A tyrosine in a surface loop, with a proline on its far side and a methionine just before it, is the landmark of this site on the S1 motif domain-containing protein from Paenibacillus. The starting design, an 88-residue helical minibinder, lays its first helix against that ring. All structures and effects on binding here are computed, based on how a prediction rates each interface, and none is measured.

Target sequence: MKYIKAYGLEENEFYYFEVDAYMTAYRQVSITDDQYIVSIAPDFQLSDQEVEMFDGDEAISIELFNEVWEKAVAPYKATWVQVKQNYLPTDSVTGTIMMFYPQGVIIRLSHDVYAVADDIEFRRHTRPEHMYPGYRVHGTVKHYDDNNFWLVLENCKVTGEKMSV

Starting binder: MRARKYRFENEELREGVHAELLEMVEDPSVSEEEREQLEDFMWVLGSQNPREVRRFRAKYGLEDLKPSEVTRAVVEMFAEFVAERRAR

Predicted starting complex, target first:
């Protein structure tokens, strides 16, 4: 993973990226006039394009990125702590496919409860036409992603029922 | 803006193509070769997963396209797919 501080077109716009070798963004913080917009709930703002380096953009350390990240997601941490208390490993859960991130399939279980399922494992047990937003998913809580505030699911099955989007 | 939400700009168009793909999956007249191509469209059209997008671009010689352009490419390729079947 590499970490990038990028500057926007306006002088008060900054972007922090965590990217892989393909320059695919995994985590993002967007800052405008001290307002933080993040790649996880509630904003779900993540570049859907490979990140490009422009003149003046900087390679940064993971430590600097994580300082910015921790500050940006701090408002959501109390909710995440409660989510972990209510959802334990081995619990059966049901949710709806929302979107697809580099980390995997993003599934919403309820208002403030989100999960991720590994893309390779998920696809192995899912018909291609059901890999689409709105389809219902049954799965099992495996562990937690404390960086993104997601439950991590395993043994997911898509039931074929689709919710309106 | 340099970063965007993980959503499709042409959601209505994408939804229409997905509905047609759903119908074709159940069509017994679709050959194995045709089904493989339909599955490739489904994997990238619905998910927009960066890994699947890169795989699709490599398979169909579309490496010059930006990831954001792949949805439009799938729509156009699907339209050609349908047109070729109707001409048979």
């Amino acid at each position: 993973m590499k970490y990038i501080k990028a500057y926007g077109l306006e002088e008060n716009e900054f972007y922090y990226f965590e990217v892989d070798a393909y320059m695919t963004a995994y985590r993002q913080v967007s800052i405008t006039d001290d307002q933080y917009i993040v790649s996880i709930a509630p904003d779900f703002q993540l570049s859907d394009q490979e990140v490009e380096m422009f003149d003046g953009d900087e390679a940064i350390s993971i430590e600097l990125f994580n300082e910015v990240w921790e500050k940006a997601v701090a408002p959501y941490k109390a909710t995440w702590v409660q989510v972990k208390q209510n959802y334990l490993p081995t619990d059966s859960v049901t949710g709806t496919i929302m979107m697809f991130y580099p980390q995997g399939v993003i599934i919403r279980l309820s208002h403030d409860v989100y999960a991720v399922a590994d893309d390779i494992e998920f696809r192995r047990h899912t018909r291609p036409e059901h890999m689409y937003p709105g389809y219902r998913v049954h799965g099992t809580v495996k562990h937690y992603d404390d960086n993104n505030f997601w439950l991590v699911l395993e043994n997911c099955k898509v039931t074929g029922e689709k919710m309106s989007v | 803006m340099r970063a965007r939400k993980y959503r499709f700009e042409n959601e209505e168009l994408r939804e229409g193509v997905h509905a047609e793909l759903l119908e074709m999956v159940e069509d017994p007249s679709v050959s194995e070769e045709e089904r493989e191509q339909l599955e490739d469209f489904m994997w990238v059209l619905g998910s927009q997963n960066p890994r699947e997008v890169r795989r699709f671009r490599a398979k169909y010689g579309l490496e010059d396209l930006k990831p954001s352009e792949v949805t439009r490419a799938v729509v156009e390729m699907f339209a050609e797919f349908v047109a070729e079947r109707r001409a048979r």

## Variant 1: positions 14 and 18

In the R14->K, H18->W variant, the binder's predicted hold on the target is weaker. Both original residues sit in helix 1 and lie against the target's Y132. R14 also hydrogen-bonds to that tyrosine, and H18 to the backbone of target E129. The variant has no reliable pose, so neither change can be blamed alone. The starting design remains the running best.

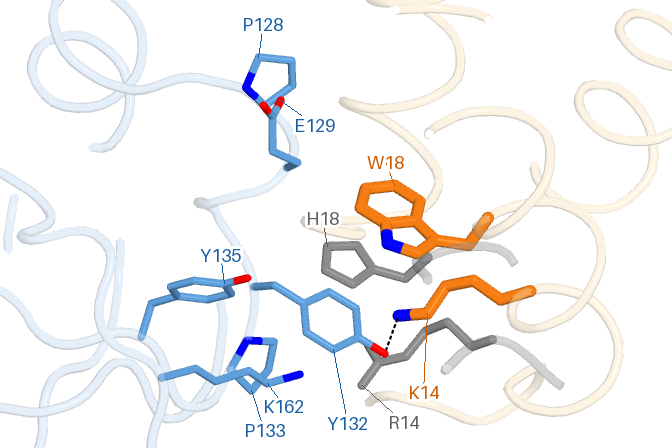
H18->W and R14->K near target E129 and Y132, with old side chains in gray, new ones in orange and target residues in blue. Only one of the repeated predictions is pictured each time, with dashes for its possible hydrogen bonds; the description keeps to bonds found in a majority of the models.

## Variant 2: positions 18 and 46

Introducing H18->Y and G46->A into the binder lowers its predicted affinity. G46, in helix 2, only grazes the target's F100 and M131 to P133. A larger ring at 18 or an added methyl at 46 could crowd this surface, but the variant settles into no dependable pose that would show it. Both changes are dropped.

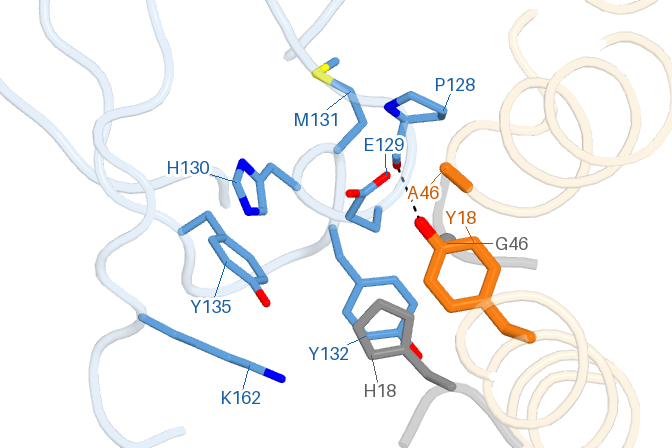
H18->Y and G46->A beside target E129, M131 and Y132.

## Variant 3: position 49

Incorporating N49->L is expected to boost affinity. In the loop between helices 2 and 3, the asparagine rests on target D119, whereas the leucine rests on target G104. A nonpolar side chain plausibly suits this spot beside the target's F100, Y101 and P102. The gain comes even though binder P50 leaves target T24 and binder R2 loses its hydrogen bond to the backbone of target Y7. This variant becomes the running best.

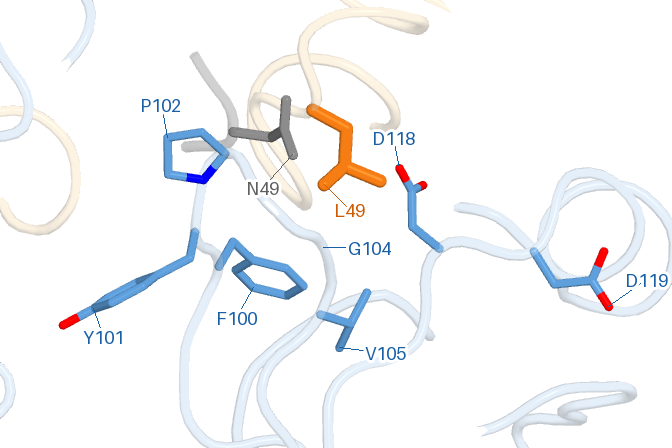
N49->L among target Y101, P102, G104 and D119.

## Variant 4: positions 46 and 49

The short version for G46->A with L49->N: likely much worse binding. The leucine that meets target G104 is gone, and no convincing pose emerges. This sequence is simply the starting design plus A46. Since the start does dock, the alanine is implicated, perhaps because its methyl has no room near target F100 and M131. The running best keeps G46 and L49.

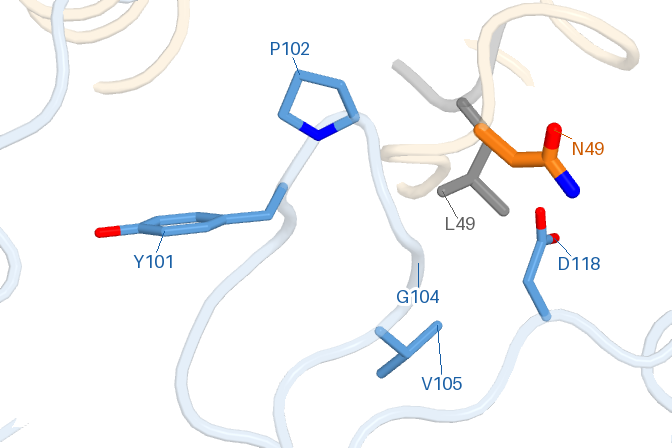
L49->N near target P102 and G104, with the variant laid onto the earlier design's pose.

## Variant 5: positions 18 and 42

With H18->L and M42->F, predicted target binding is greatly diminished. Beforehand, H18 lies on target Y132, and M42 in helix 2 covers target P128 and E129. Leucine gives up histidine's flat, polar ring, while phenylalanine is stiffer than methionine. The variant cannot be placed with confidence, which leaves their separate effects unknown. Neither is kept.

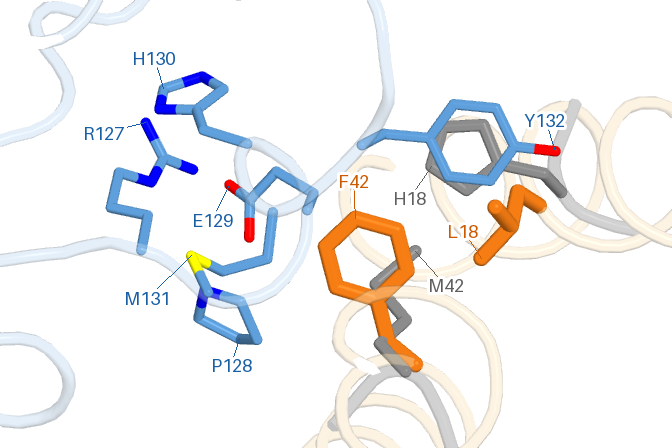
M42->F and H18->L near target P128, E129 and Y132, with the variant laid onto the earlier design's pose.

## Variant 6: positions 1 and 9

In the M1->Y, E9->D variant, the modelled hold on the target is essentially unchanged. At the tip of the binder's N-terminal loop, tyrosine trades methionine's contact with target L9 for target A6, Y15 and F17. Further along, E9 hardly reaches target D48, but D9 brings its negative charge close to it. Added packing and repulsion may cancel, or both may matter little. The running best stands.

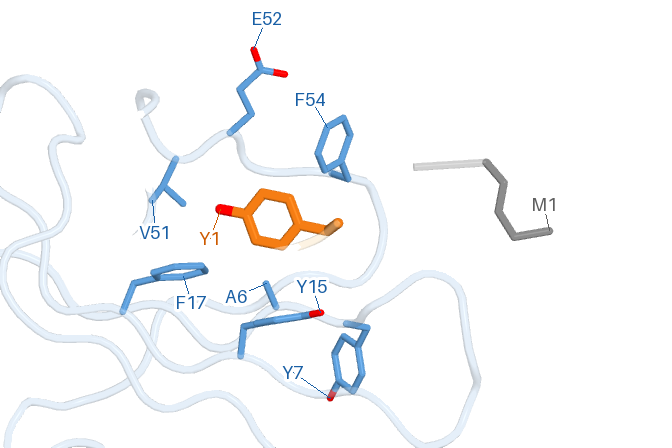
M1->Y by target A6, Y15 and F17, with the old binder laid onto the new pose.

## Variant 7: positions 4 and 66

Introducing R4->L and K66->D raises the binder's computed affinity. R4, in the N-terminal loop, only brushes target Y15, F54 and D57, whereas L4 settles against Y15. In the loop before helix 4, K66 skims target E50 and D66 makes no lasting contact. Leucine on an aromatic ring is the more obvious explanation, though the pair does not separate the two. Both enter the running best.

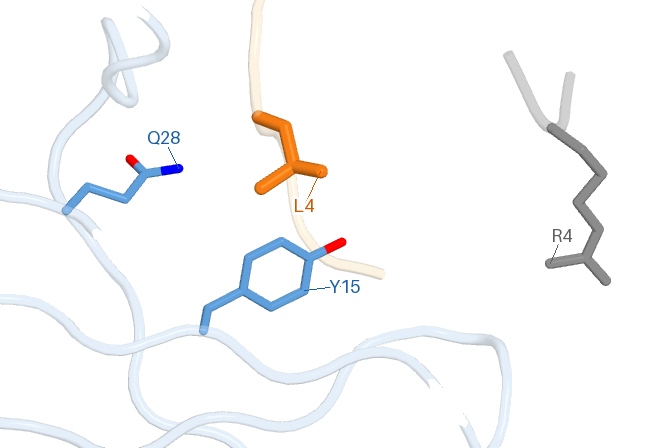
R4->L near target Y15 and Q28, with the old binder laid onto the new pose.

## Variant 8: positions 6 and 54

Incorporating Y6->R and R54->H is predicted to reduce affinity. Y6, in the N-terminal loop, makes a backbone hydrogen bond with target D48, which R6 scarcely touches despite its opposite charge. R54, in helix 3, lies on target Y22 and forms a salt bridge with target E50. The shorter, mostly neutral histidine keeps neither interaction. Either position could account for the decline, and both changes are discarded.

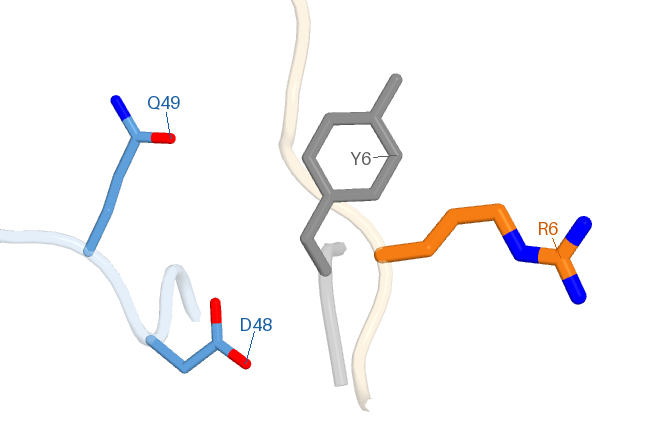
Y6->R beside target D48 and Q49.

## Variant 9: positions 42 and 66

The short version for M42->F with D66->K: likely better binding. F42 covers the same target residues as methionine, P128 and E129, and an aromatic face is generally a good partner for a proline ring. The restored K66 only grazes target Q49, while binder R14 gains contact with target P133. Both changes go into the running best. With F42 accommodated here, H18->L becomes the stronger suspect in variant 5.

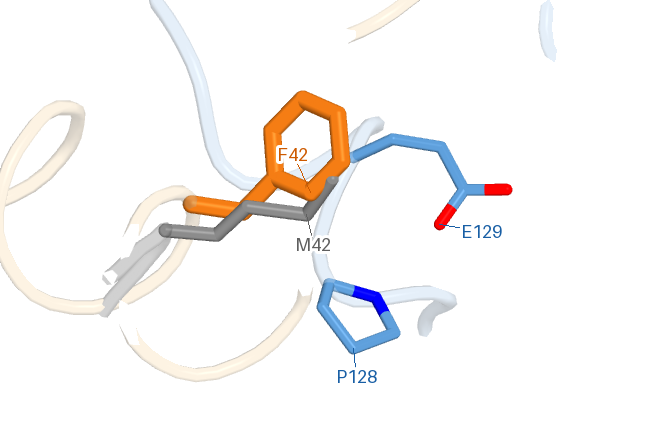
M42->F against target P128 and E129.

## Variant 10: positions 2 and 14

For the R2->S, R14->K mutant, modelled target binding is sharply diminished. R2 ties the N-terminal loop down through a salt bridge with target D57, a hydrogen bond to the backbone of target E52 and packing on target F54. Serine keeps none of this. Lysine, lacking arginine's flat end group, loses target P133 and barely reaches Y132. The binder shifts, and its E15 loses a hydrogen bond to Y132. Both arginines stay.

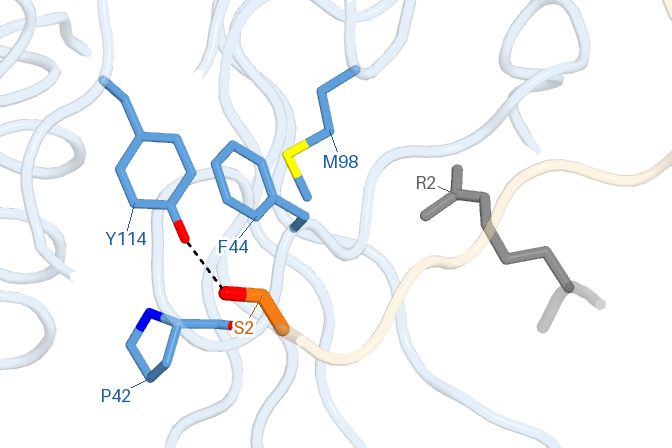
R2->S with target P42, F44, M98 and Y114 drawn, and the old binder laid onto the new pose.

## Variant 11: positions 22 and 67

In the L22->N, P67->L variant, the predicted hold is far weaker. L22 in helix 1 leans on target E129, which the polar asparagine hardly touches. P67 in helix 4 sits on target D48 and Q49, while L67 meets target E50 instead. The pose moves, taking binder L49 off target Y101 and P102. Lost packing or the loss of proline's rigidity could be responsible. The running best is unchanged.

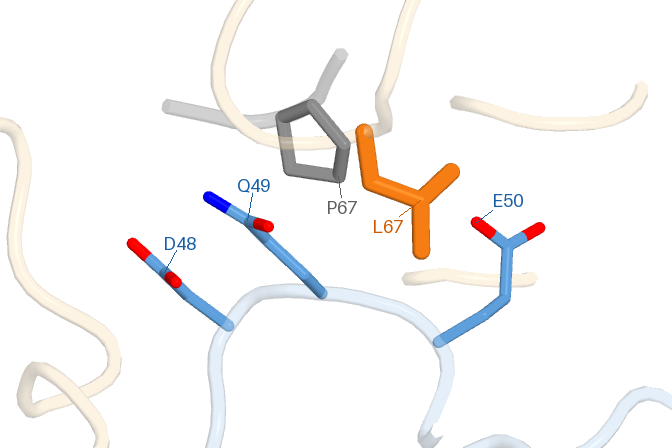
P67->L near target D48, Q49 and E50.

## Variant 12: position 42

Introducing F42->M into the binder lowers its expected affinity. Methionine leaves target P128 and E129 for Y132. Binder E15 loses a hydrogen bond to Y132 and its salt bridge with target K162, and binder E26 loses its salt bridge with target R127. As a lone change, this supports crediting phenylalanine in variant 9, possibly because the ring steadies the neighbouring helix 1 contacts. F42 is retained.

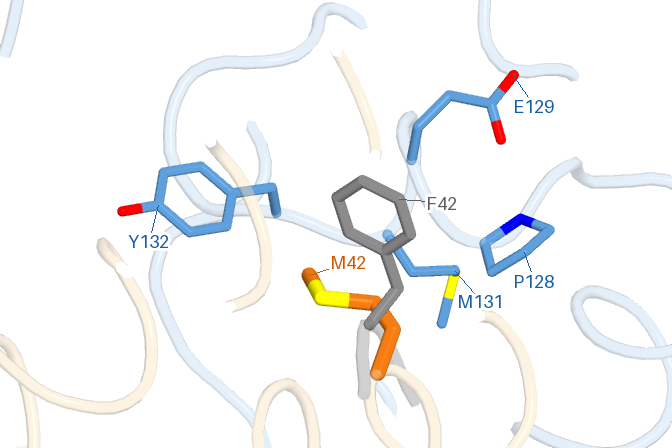
F42->M near target P128, E129 and Y132.

## Variant 13: positions 66 and 68

Incorporating K66->R and S68->N is predicted to reduce affinity greatly. The original residues, around the start of helix 4, make only glancing contact. R66 now hydrogen-bonds to target Q49, and N68 presses on target D48 and Q49. These closer contacts do not explain the result. Elsewhere, binder L49 slips off target Y101 and P102 and binder R14 leaves target P133, which may outweigh them. Neither change is adopted.

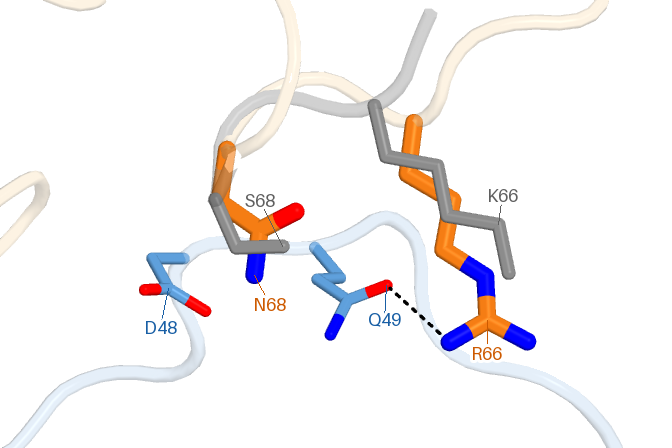
S68->N and K66->R beside target D48 and Q49.

## Variant 14: positions 15 and 54

The short version for E15->I with R54->Y: likely much worse binding. E15 in helix 1 packs and hydrogen-bonds with target Y132 and pairs with target K162, whereas isoleucine merely brushes Y132. Y54 still lies on target Y22 but cannot form the salt bridge with target E50. Losing charge pairs in two separate regions is a plausible cause. The running best keeps E15 and R54.

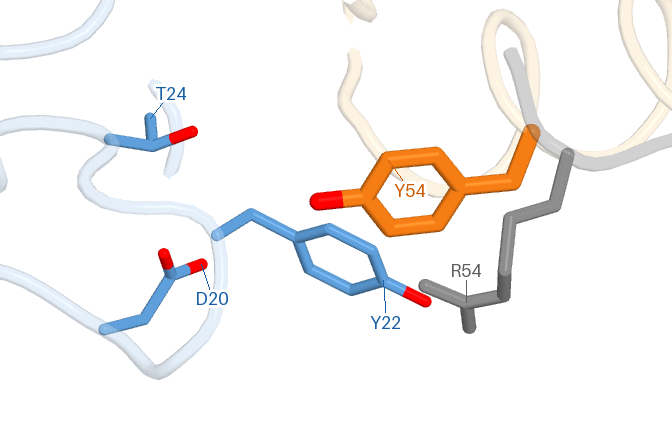
R54->Y near target D20, Y22 and T24, with the old binder laid onto the new pose.

## Variant 15: positions 15 and 49

With E15->I and L49->Y, computed target binding is severely diminished. E15's polar links to target Y132 and K162 are again removed. L49 nestles against target F100, Y101 and P102, where tyrosine may be too large, though no trustworthy pose is available to check. E15->I already appears in another poor variant, so the tyrosine's own effect is uncertain. Both are left out.

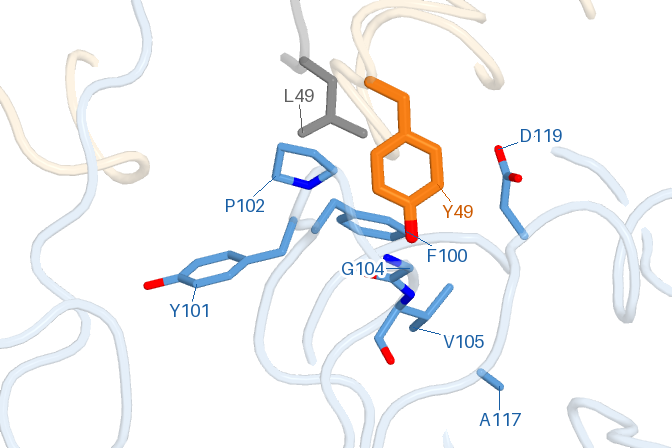
L49->Y among target F100, Y101, P102 and D119.

## Variant 16: position 4

In the L4->Q variant, the binder's expected hold is far weaker. Leucine lies on target Y15 and F17, while glutamine leaves these rings and only skims target Q45, L46 and S47. Binder R54 also loses its salt bridge with target E50. Together with variant 7, this lone change suggests that the aromatic patch prefers a hydrophobic partner to a polar or charged one. L4 stays.

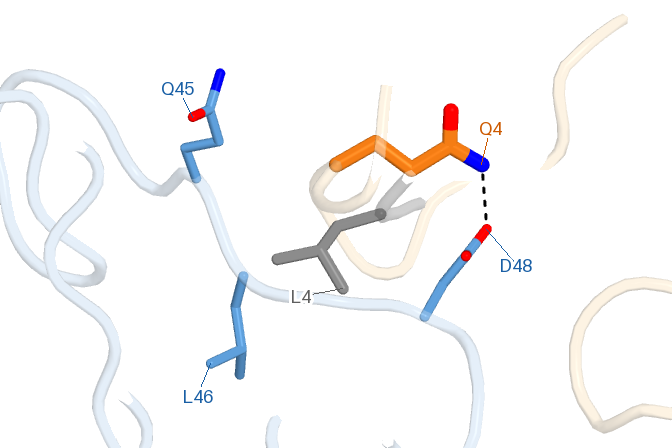
L4->Q near target Q45, L46 and D48, with the old binder laid onto the new pose.

## Variant 17: positions 42 and 51

Introducing F42->K and R51->N lowers predicted affinity steeply. Lysine replaces the ring on target P128 and E129 with a flexible, charged chain. R51, in helix 3, hydrogen-bonds to the backbone of target P102 and forms a salt bridge with target D119, a job for which asparagine is probably too short and lacks the charge. No reliable pose results, so the blame cannot be divided. Neither change is carried forward.

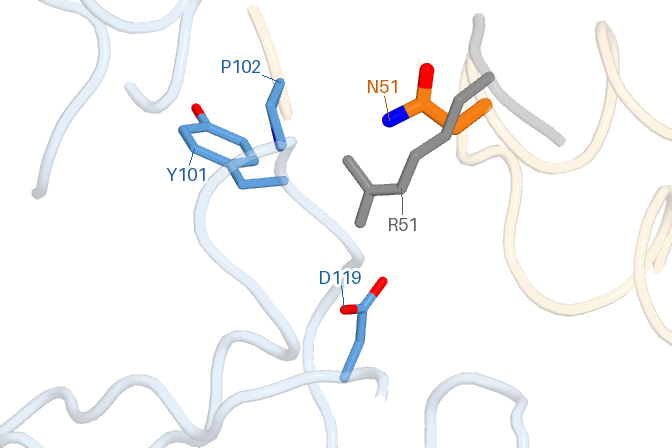
R51->N near target Y101, P102 and D119, with the variant laid onto the earlier design's pose.

## What the target wants

The overall best is variant 9, which differs from the start by R4->L, M42->F and N49->L. It is predicted to bind far better, with a confidently modelled interface.

Final binder: MRALKYRFENEELREGVHAELLEMVEDPSVSEEEREQLEDFFWVLGSQLPREVRRFRAKYGLEDLKPSEVTRAVVEMFAEFVAERRAR

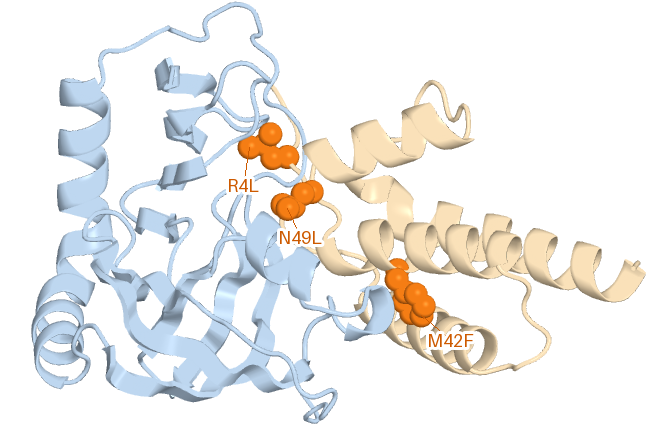
The whole final complex, with the target pale blue, the binder pale orange and side chains that differ from the start as orange spheres.

The predictions favor hydrophobic side chains at three binder positions, each supported by a single-change variant: leucine at 4 on target Y15 and F17, phenylalanine at 42 on target P128 and E129, and leucine at 49 on target F100, Y101 and P102.

They also favor keeping binder R14, E15 and H18 around target Y132, with E15 paired to target K162. Binder R2, R51 and R54 supply long, positive side chains for target D57, D119 and E50 respectively. Evidence for these polar positions, and for keeping binder L22 and P67, comes from paired changes and is less specific.

The predictions argue against polar residues at binder positions 4 and 49, methionine or lysine in place of F42, and even an added methyl at G46. Larger side chains at binder positions 66 and 68 also look best avoided, since their new contacts come with lost packing elsewhere on the target.